The starting design is a nanobody (VHH) directed at a DUF3107 domain-containing protein from Micrococcales.

Target sequence: MQVKIGVQRVAREVVVDTELSTDEVTKAVSEALANNSPLVLADSHGQQVMVPAQAIAYVDIAGEPRGRVGFGG

Starting design: QVQLAESGGGLVQAGGSLRLSCAASGRTSSIVAMGWFRQAPGKERDFVAGISLFSGTTYYADSVKGRFTITRDNYKNTLYLQMDSLKPEDTAVYYCKGVRLRERRLEPYYVWGQGTLVTVSS

Predicted structure:
Amino acid sequence: MQVKIGVQRVAREVVVDTELSTDEVTKAVSEALANNSPLVLADSHGQQVMVPAQAIAYVDIAGEPRGRVGFGG
Amino acid sequence: QVQLAESGGGLVQAGGSLRLSCAASGRTSSIVAMGWFRQAPGKERDFVAGISLFSGTTYYADSVKGRFTITRDNYKNTLYLQMDSLKPEDTAVYYCKGVRLRERRLEPYYVWGQGTLVTVSS
């Protein structure tokens, strides 16, 4: 599942391909915010992304890709 | 909108106890985390305690562990901070913080109360 993290004062999104479910990502975000601690997500290769709680602008959880909406559009 | 109103601050002697309350009103169903921060004069606002409303897990700054307890009454939409064994270094304005997440994108929106002063005399 692809997760896009907007970081305050950083123009480019951080993109993580995680094995977590939507609910697990939401829980991780909620707990980072409650503890005032970094959001930590691991990608499918075990590399970690850390974003300080106060630096999170948004966490965009991409759903399933929509159909064949593409170049033939 | 969500509004937060703190109460329960005051003057207390060292070793004493206070219980702070934070009443949440408005569209509270979107709150995913709440907590307490404090700010002593001339210092930054520091984390004291937090609770995830998603999991119910509580978190504490090291300086208050074992002395402070955060709880929430879901029915009344009220957050509490029980402060025991108070020390002069706990003197600060205590702020309630609420965090909302937008449904389509997990975008945090922070809400702060007005603050309540706690003074601990030696």

Residues are numbered sequentially along each chain, without antibody numbering. All structures and verdicts on binding here come from computed predictions, and nothing is measured.

The binder sits against a target helix and the strand beside it. In CDR3, V99, L101, P108 and Y110 gather around the target's L33, while R105, L106 and E107 follow the target strand, where R105 forms a salt bridge with D60. CDR1 and CDR2 meet the helix, with the binder's S55 hydrogen-bonding to target E31 and Y59 resting on target A34 and N35. Framework residues F37 and F47 cover target N36. Each design modifies the best so far, the incumbent, and is compared with it.

## Design 1

Q: Is tighter or looser binding predicted after V99G and L101I?

A: Neither, really, so the starting design stays. G99, lacking a side chain, only grazes target L33, and I101 keeps target V29 but gives up L33. The binder's A33 picks up that leucine and S52 hydrogen-bonds to target S30, perhaps offsetting these losses and that of the R105 salt bridge.

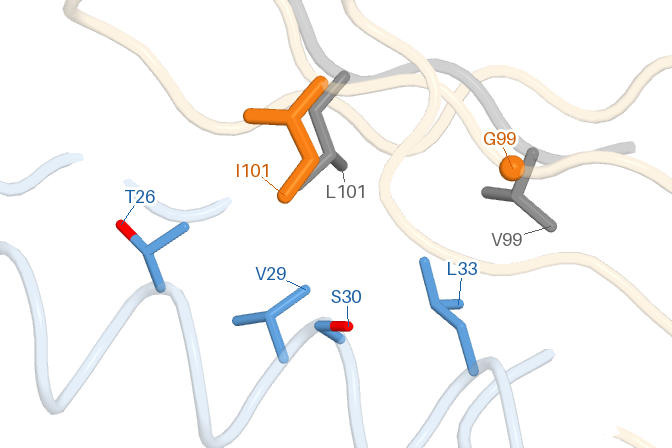
V99G and L101I near target V29 and L33, with old side chains gray, new ones orange and target residues blue. Throughout, dashed lines are the polar contacts of just the one model drawn; the text follows the consensus of the predictions, so the two can differ.

## Design 2

Q: Can you tell me whether F54S, V99I and L101F improve or worsen predicted binding?

A: They improve it, and all three carry into the new incumbent. I99 still meets target L33 and F101 still covers V29 and L33, so larger hydrophobic side chains may fill this patch better. S54 gives up phenylalanine's contact with target K27, the R105 salt bridge goes, and Y110 eases off L33. No single replacement can take the credit.

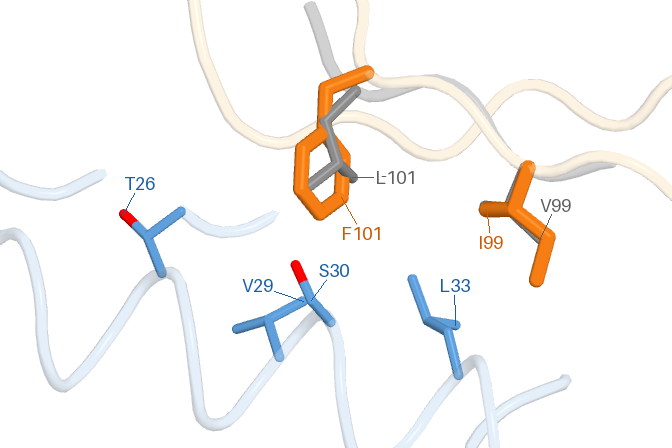
V99I and L101F beside target V29 and L33.

## Design 3

Q: Could G50R and Y59H cost the binder some of its modelled grip?

A: Yes, the modelled grip loosens greatly. R50 hydrogen-bonds to the backbone of target A34 and N35, but H59 only brushes N35, losing tyrosine's packing and its hydrogen bond to target E31. The binder's F37 and F47 also leave target N36. A long arginine in glycine's place may push this side of the interface apart.

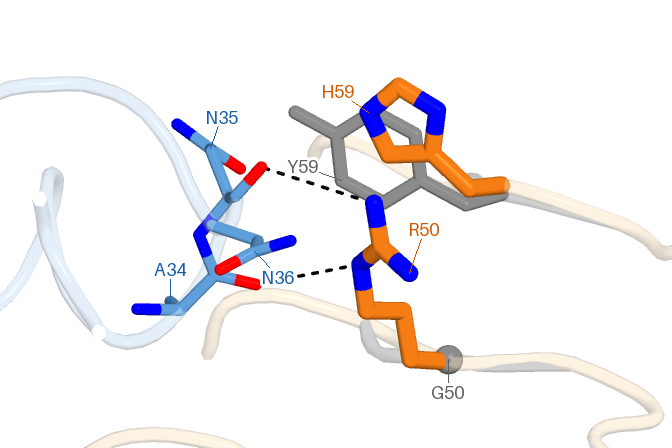
G50R and Y59H near target A34, N35 and N36, with the old binder laid onto the new pose.

## Design 4

Q: Do S52A, F101L and E103P confer improved recognition in the prediction?

A: No; predicted recognition is essentially unaffected, and the incumbent stays. L101 covers target V29 and L33 as phenylalanine does, suggesting that a ring is optional. A52 cannot hydrogen-bond to target E31, and the binder's S55 and Y59 lose those bonds too, while V32 and Y110 gain packing. Position 103 stays clear of the target.

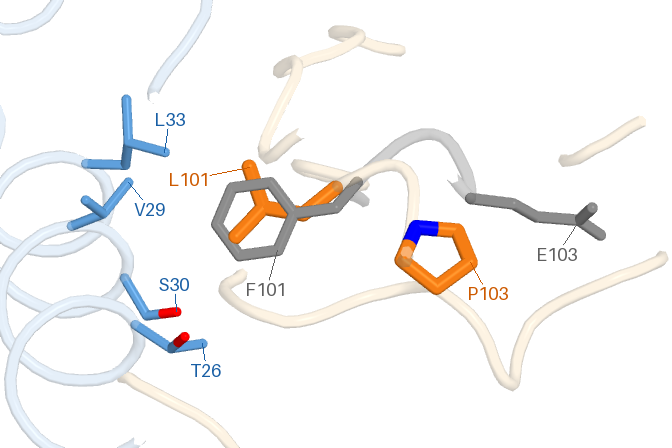
F101L and E103P, with target T26, V29, S30 and L33.

## Design 5

Q: Is the target expected to be bound less tightly after I51P, T57N and F101Y?

A: No, about equally tightly, and none is kept. Y101 retains target L33 and trades V29 for hydrogen bonds to S30. P51 gains a backbone hydrogen bond to target N35, N57 has no lasting contact, and the binder's S52 loses target E31. Gains and losses seem to cancel.

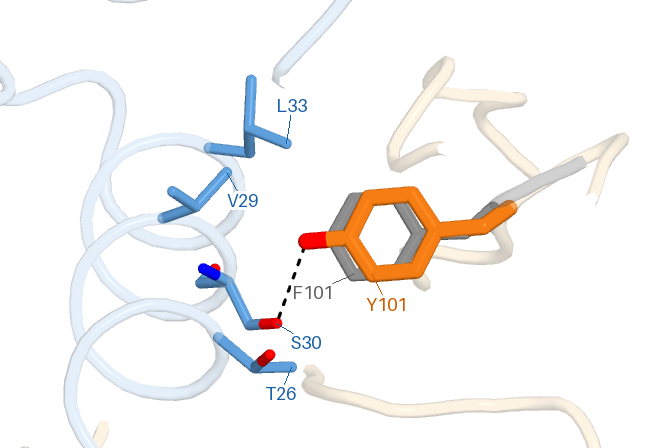
F101Y beside target V29, S30 and L33.

## Design 6

Q: Do L53W and E103P make this a better predicted binder?

A: No, it is hardly different, and the incumbent stands. Neither position holds the target before or after. The binder's R105 regains its salt bridge with target D60 without evident benefit, so that pairing seems to matter little.

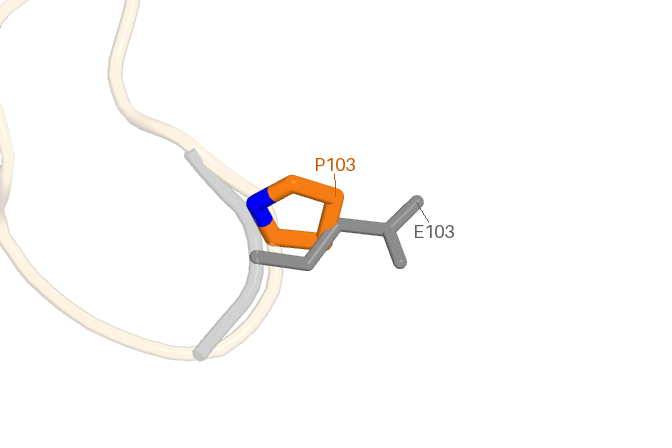
E103P, with no target residue close enough to draw.

## Design 7

Q: Is tighter or looser binding predicted after F101Y, P108E and Y110M?

A: Far looser, with no reliable bound arrangement. Y101 is tolerated in design 5, and Y110 only skims the target, so suspicion falls on P108E. It puts a charge where proline nestles against hydrophobic target L33 and I56, and removes a ring that may stiffen CDR3.

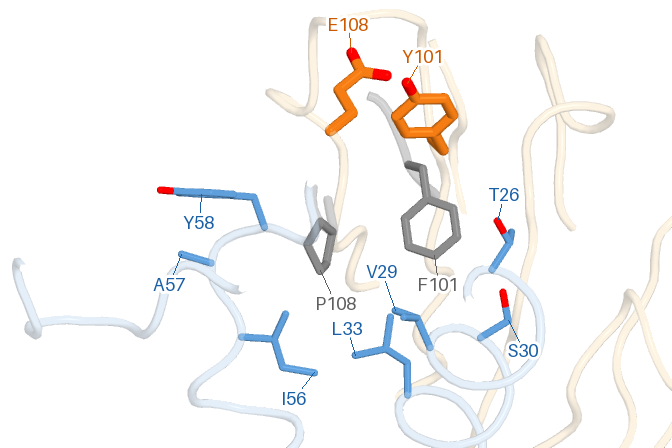
F101Y and P108E laid onto the earlier pose, near target V29, L33 and I56.

## Design 8

Q: Can you tell me whether L106N and Y110F improve or worsen predicted binding?

A: They worsen it sharply, leaving the complex uncertain. The incumbent's L106 lies against target T26, V29 and V59, and its backbone hydrogen-bonds to that of V59. Polar asparagine probably suits this largely hydrophobic site poorly, while Y110F merely removes a hydroxyl at the margin.

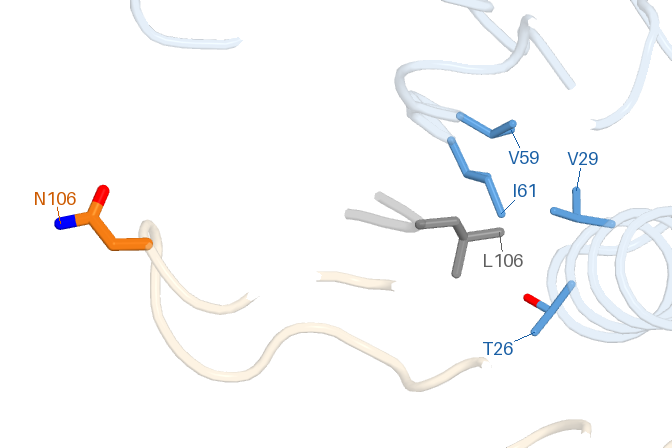
L106N laid onto the earlier pose, among target T26, V29, V59 and I61.

## Design 9

Q: Could S54N, Y59S and L106V cost the binder some of its modelled grip?

A: Yes, a great deal, and no dependable pose emerges. The binder's S54 is peripheral, but the other replacements shorten well-placed side chains. Serine probably cannot span target E31, A34 and N35 as tyrosine does, and valine may fall short of target T26 and V29.

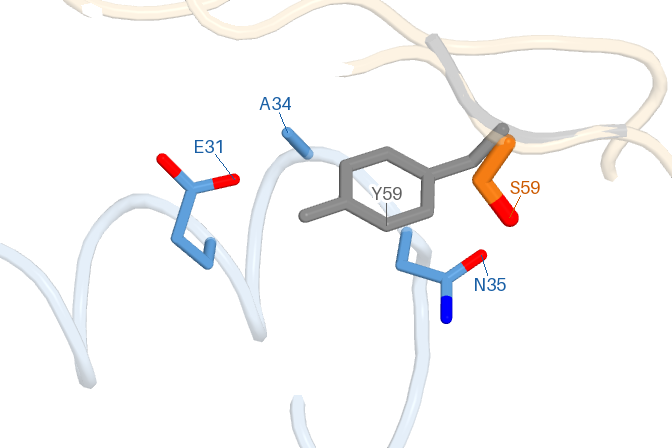
Y59S laid onto the earlier pose, near target E31, A34 and N35.

## Design 10

Q: Do I51E, S52N and R105H confer improved recognition in the prediction?

A: No, predicted recognition is much worse, and the binder's placement is unclear. The replacements put a charge at a hydrophobic position near target A34, enlarge the serine bonded to target E31, and shorten the arginine lying along target Y58 and D60. Any of these could be responsible.

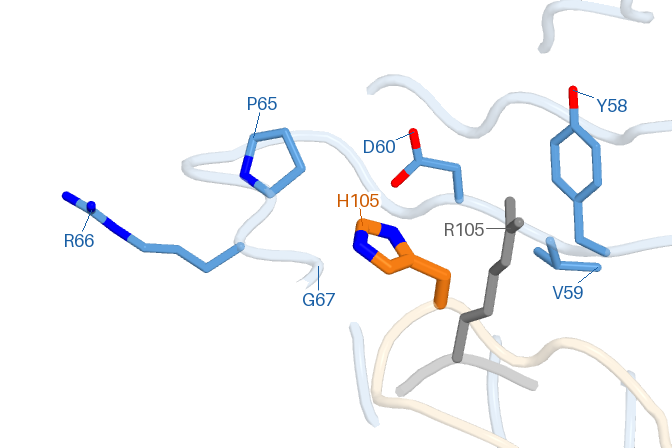
R105H near target Y58, V59 and D60.

## Design 11

Q: Is the target expected to be bound less tightly after S55H and T57I?

A: Yes, less tightly. H55 rests against target K27 instead of hydrogen-bonding to E31, and I57 offers that carboxylate no donor. The binder's S52 and Y59 lose their bonds to it as well. Design 4 tolerates similar losses, so added bulk beside the glutamate may contribute.

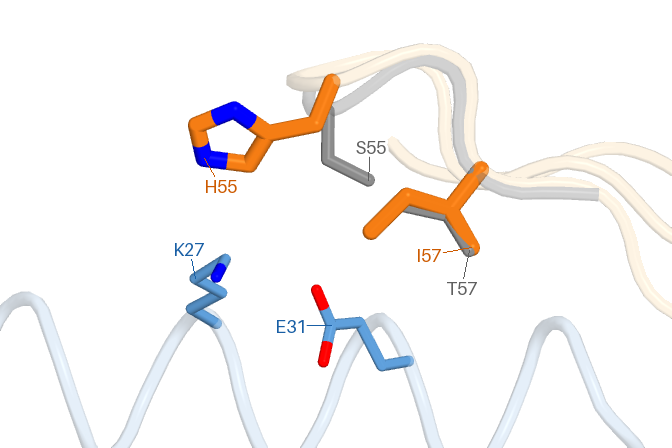
S55H and T57I near target K27 and E31.

## Design 12

Q: Do S55K and E107L make this a better predicted binder?

A: No, a far worse one, without a convincing pose. Lysine might seem to suit target E31, but may be too long for the spot where serine bonds to it. E107L alters a residue resting on target Y58. The contacts do not show which replacement does the harm.

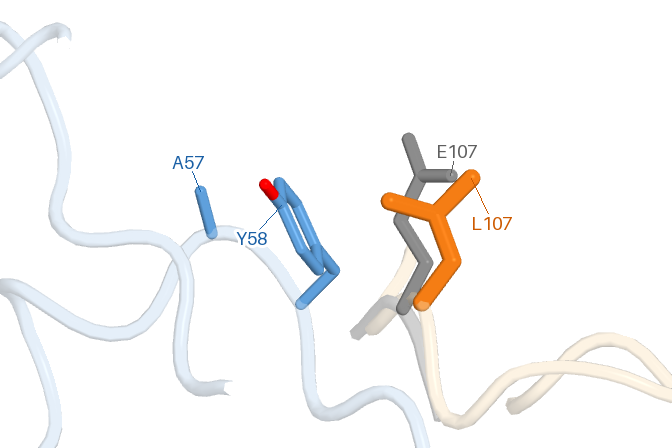
E107L beside target A57 and Y58.

## Design 13

Q: Is tighter or looser binding predicted after Y59L and F101N?

A: Much looser, with no trustworthy complex. L59 lacks the ring that covers target A34 and N35 and the hydroxyl that reaches E31. N101 brings a small polar amide to hydrophobic target V29 and L33. Both changes plausibly hurt.

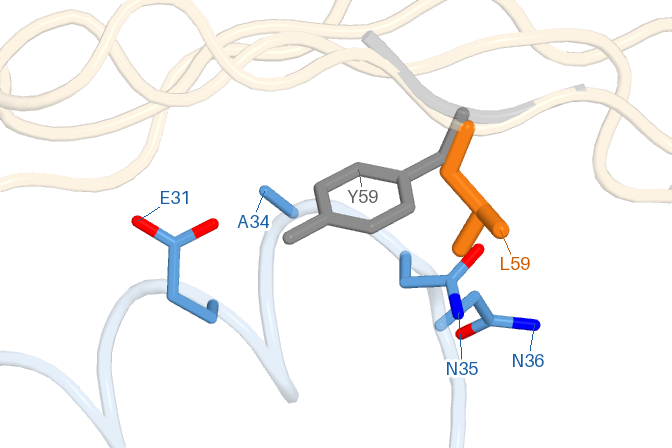
Y59L laid onto the earlier pose, near target E31, A34 and N35.

## Design 14

Q: Can you tell me whether T57V and Y59D improve or worsen predicted binding?

A: They worsen it greatly. D59 keeps target N35 but loses A34 and the bond to E31, whose negative charge may repel it. V57 touches E31 but cannot hydrogen-bond through its side chain. The binder's S52 also loses its bond there, and F37 leaves target N36.

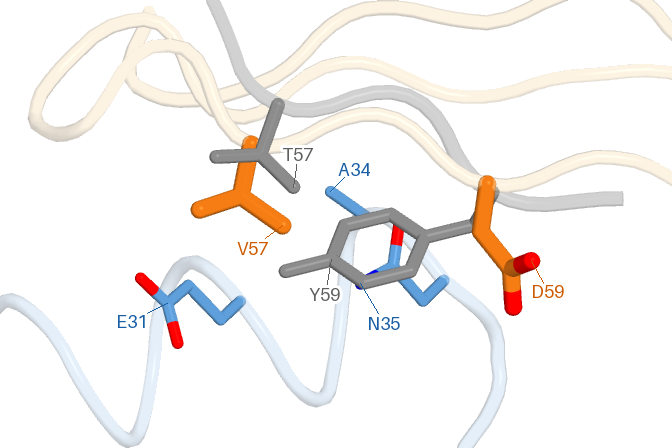
T57V and Y59D beside target E31, A34 and N35.

## Design 15

Q: Could G50P and T57Q cost the binder some of its modelled grip?

A: Yes, the modelled grip weakens severely, and the pose is unresolved. The incumbent's G50 and T57 only skim target A34 and E31 respectively, so lost contacts explain little. Proline may distort the binder's strand or crowd the target helix.

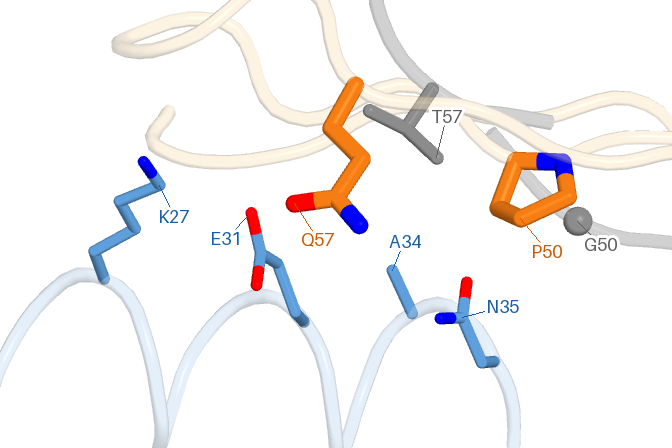
G50P and T57Q near target E31, A34 and N35.

## Design 16

Q: Do T57N and R102G confer improved recognition in the prediction?

A: Yes, predicted recognition improves, and both pass into the new incumbent. N57 hydrogen-bonds to target E31, which threonine only grazes, and an amide is a good donor for a carboxylate. Position 102 has no stable contact either way. T57N forms no such bond in design 5, so its value may depend on context, and R102G may contribute.

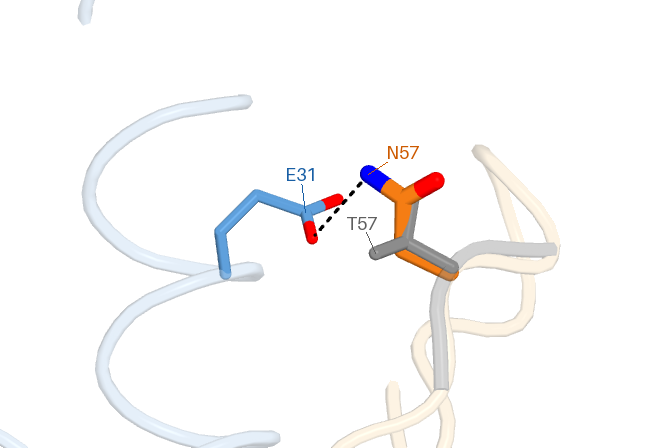
T57N beside target E31.

## Design 17

Q: Is the target expected to be bound less tightly after G50I and Y59I?

A: Yes, far less tightly, with no settled pose. I50 adds branched bulk close to target A34, while I59 gives up the ring and hydroxyl that engage target E31, A34 and N35. Crowding and lost contacts could both be at work.

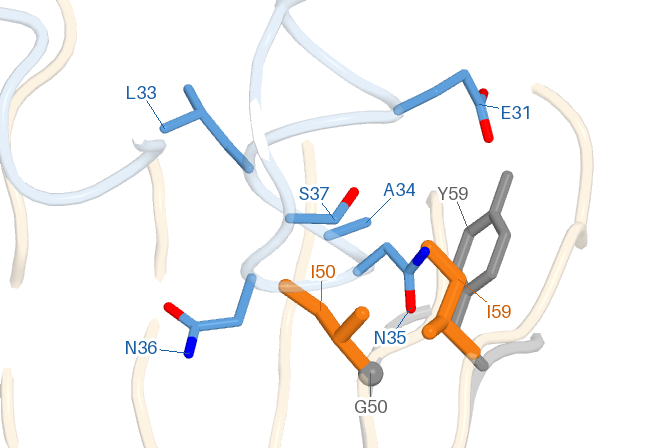
G50I and Y59I laid onto the earlier pose, near target E31, A34 and N35.

## Design 18

Q: Do F101G and Y110V make this a better predicted binder?

A: No, a much worse one, which cannot be placed reliably. G101 removes the side chain covering target V29 and L33, and V110 shrinks another near L33 and A53. Together they probably leave this hydrophobic patch exposed.

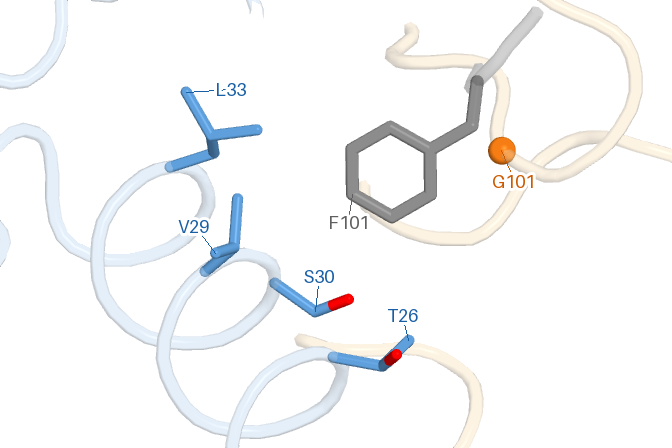
F101G laid onto the earlier pose, near target V29 and L33.

## Design 19

Q: Is tighter or looser binding predicted after I31L and Y109L?

A: Tighter, and both are kept. Neither binder position, in CDR1 and CDR3 respectively, makes a lasting target contact before or after, and the binder's E107 loses target Y58. The contacts do not explain the gain, though altered loop shape is a possibility.

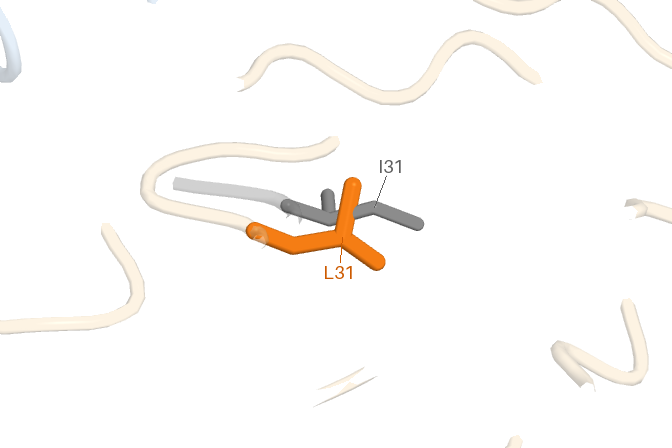
I31L, with no target residue near enough to draw.

## What the target wants

Design 19 is the best overall, with a confidently modelled interface and far better predicted binding than the start. It carries I31L, F54S, T57N, V99I, L101F, R102G and Y109L.

Final design: QVQLAESGGGLVQAGGSLRLSCAASGRTSSLVAMGWFRQAPGKERDFVAGISLSSGNTYYADSVKGRFTITRDNYKNTLYLQMDSLKPEDTAVYYCKGIRFGERRLEPLYVWGQGTLVTVSS

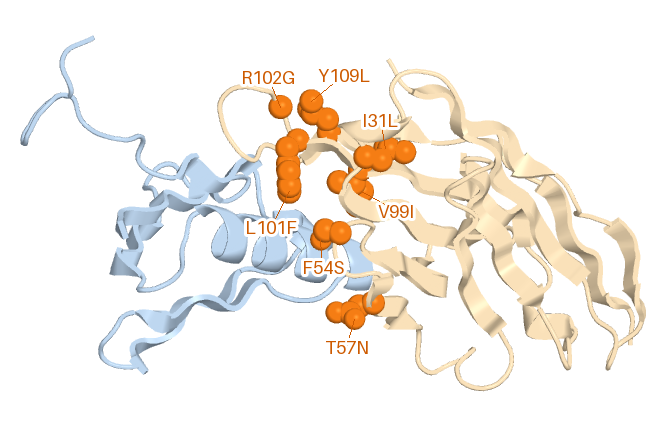
The final complex, with the target pale blue, the binder pale orange and side chains that differ from the start as orange spheres.

Because replacements always come in groups, the preferences at single positions are inferences. The predictions favor hydrophobic CDR3 cover over target V29 and L33, supplied by the binder's I99, P108 and a sizeable residue at 101, where phenylalanine, leucine and tyrosine all serve. They also favor L106, with its side chain among target T26, V29 and V59 and its backbone bonded to the strand. The binder's R105 lies along target Y58 and D60, but its salt bridge appears dispensable.

In CDR2, the predictions favor compact, neutral hydrogen-bond donors around target E31, namely S52, S55 and N57. The binder's Y59 joins them and also covers target A34 and N35, next to framework F47 on N35 and N36. Every design that replaces Y59 or G50 is predicted to bind far worse. Other changes to avoid, on the same evidence, are bulk at binder position 55, glycine or asparagine at 101, a shorter or polar residue at 106, and a charge at 108.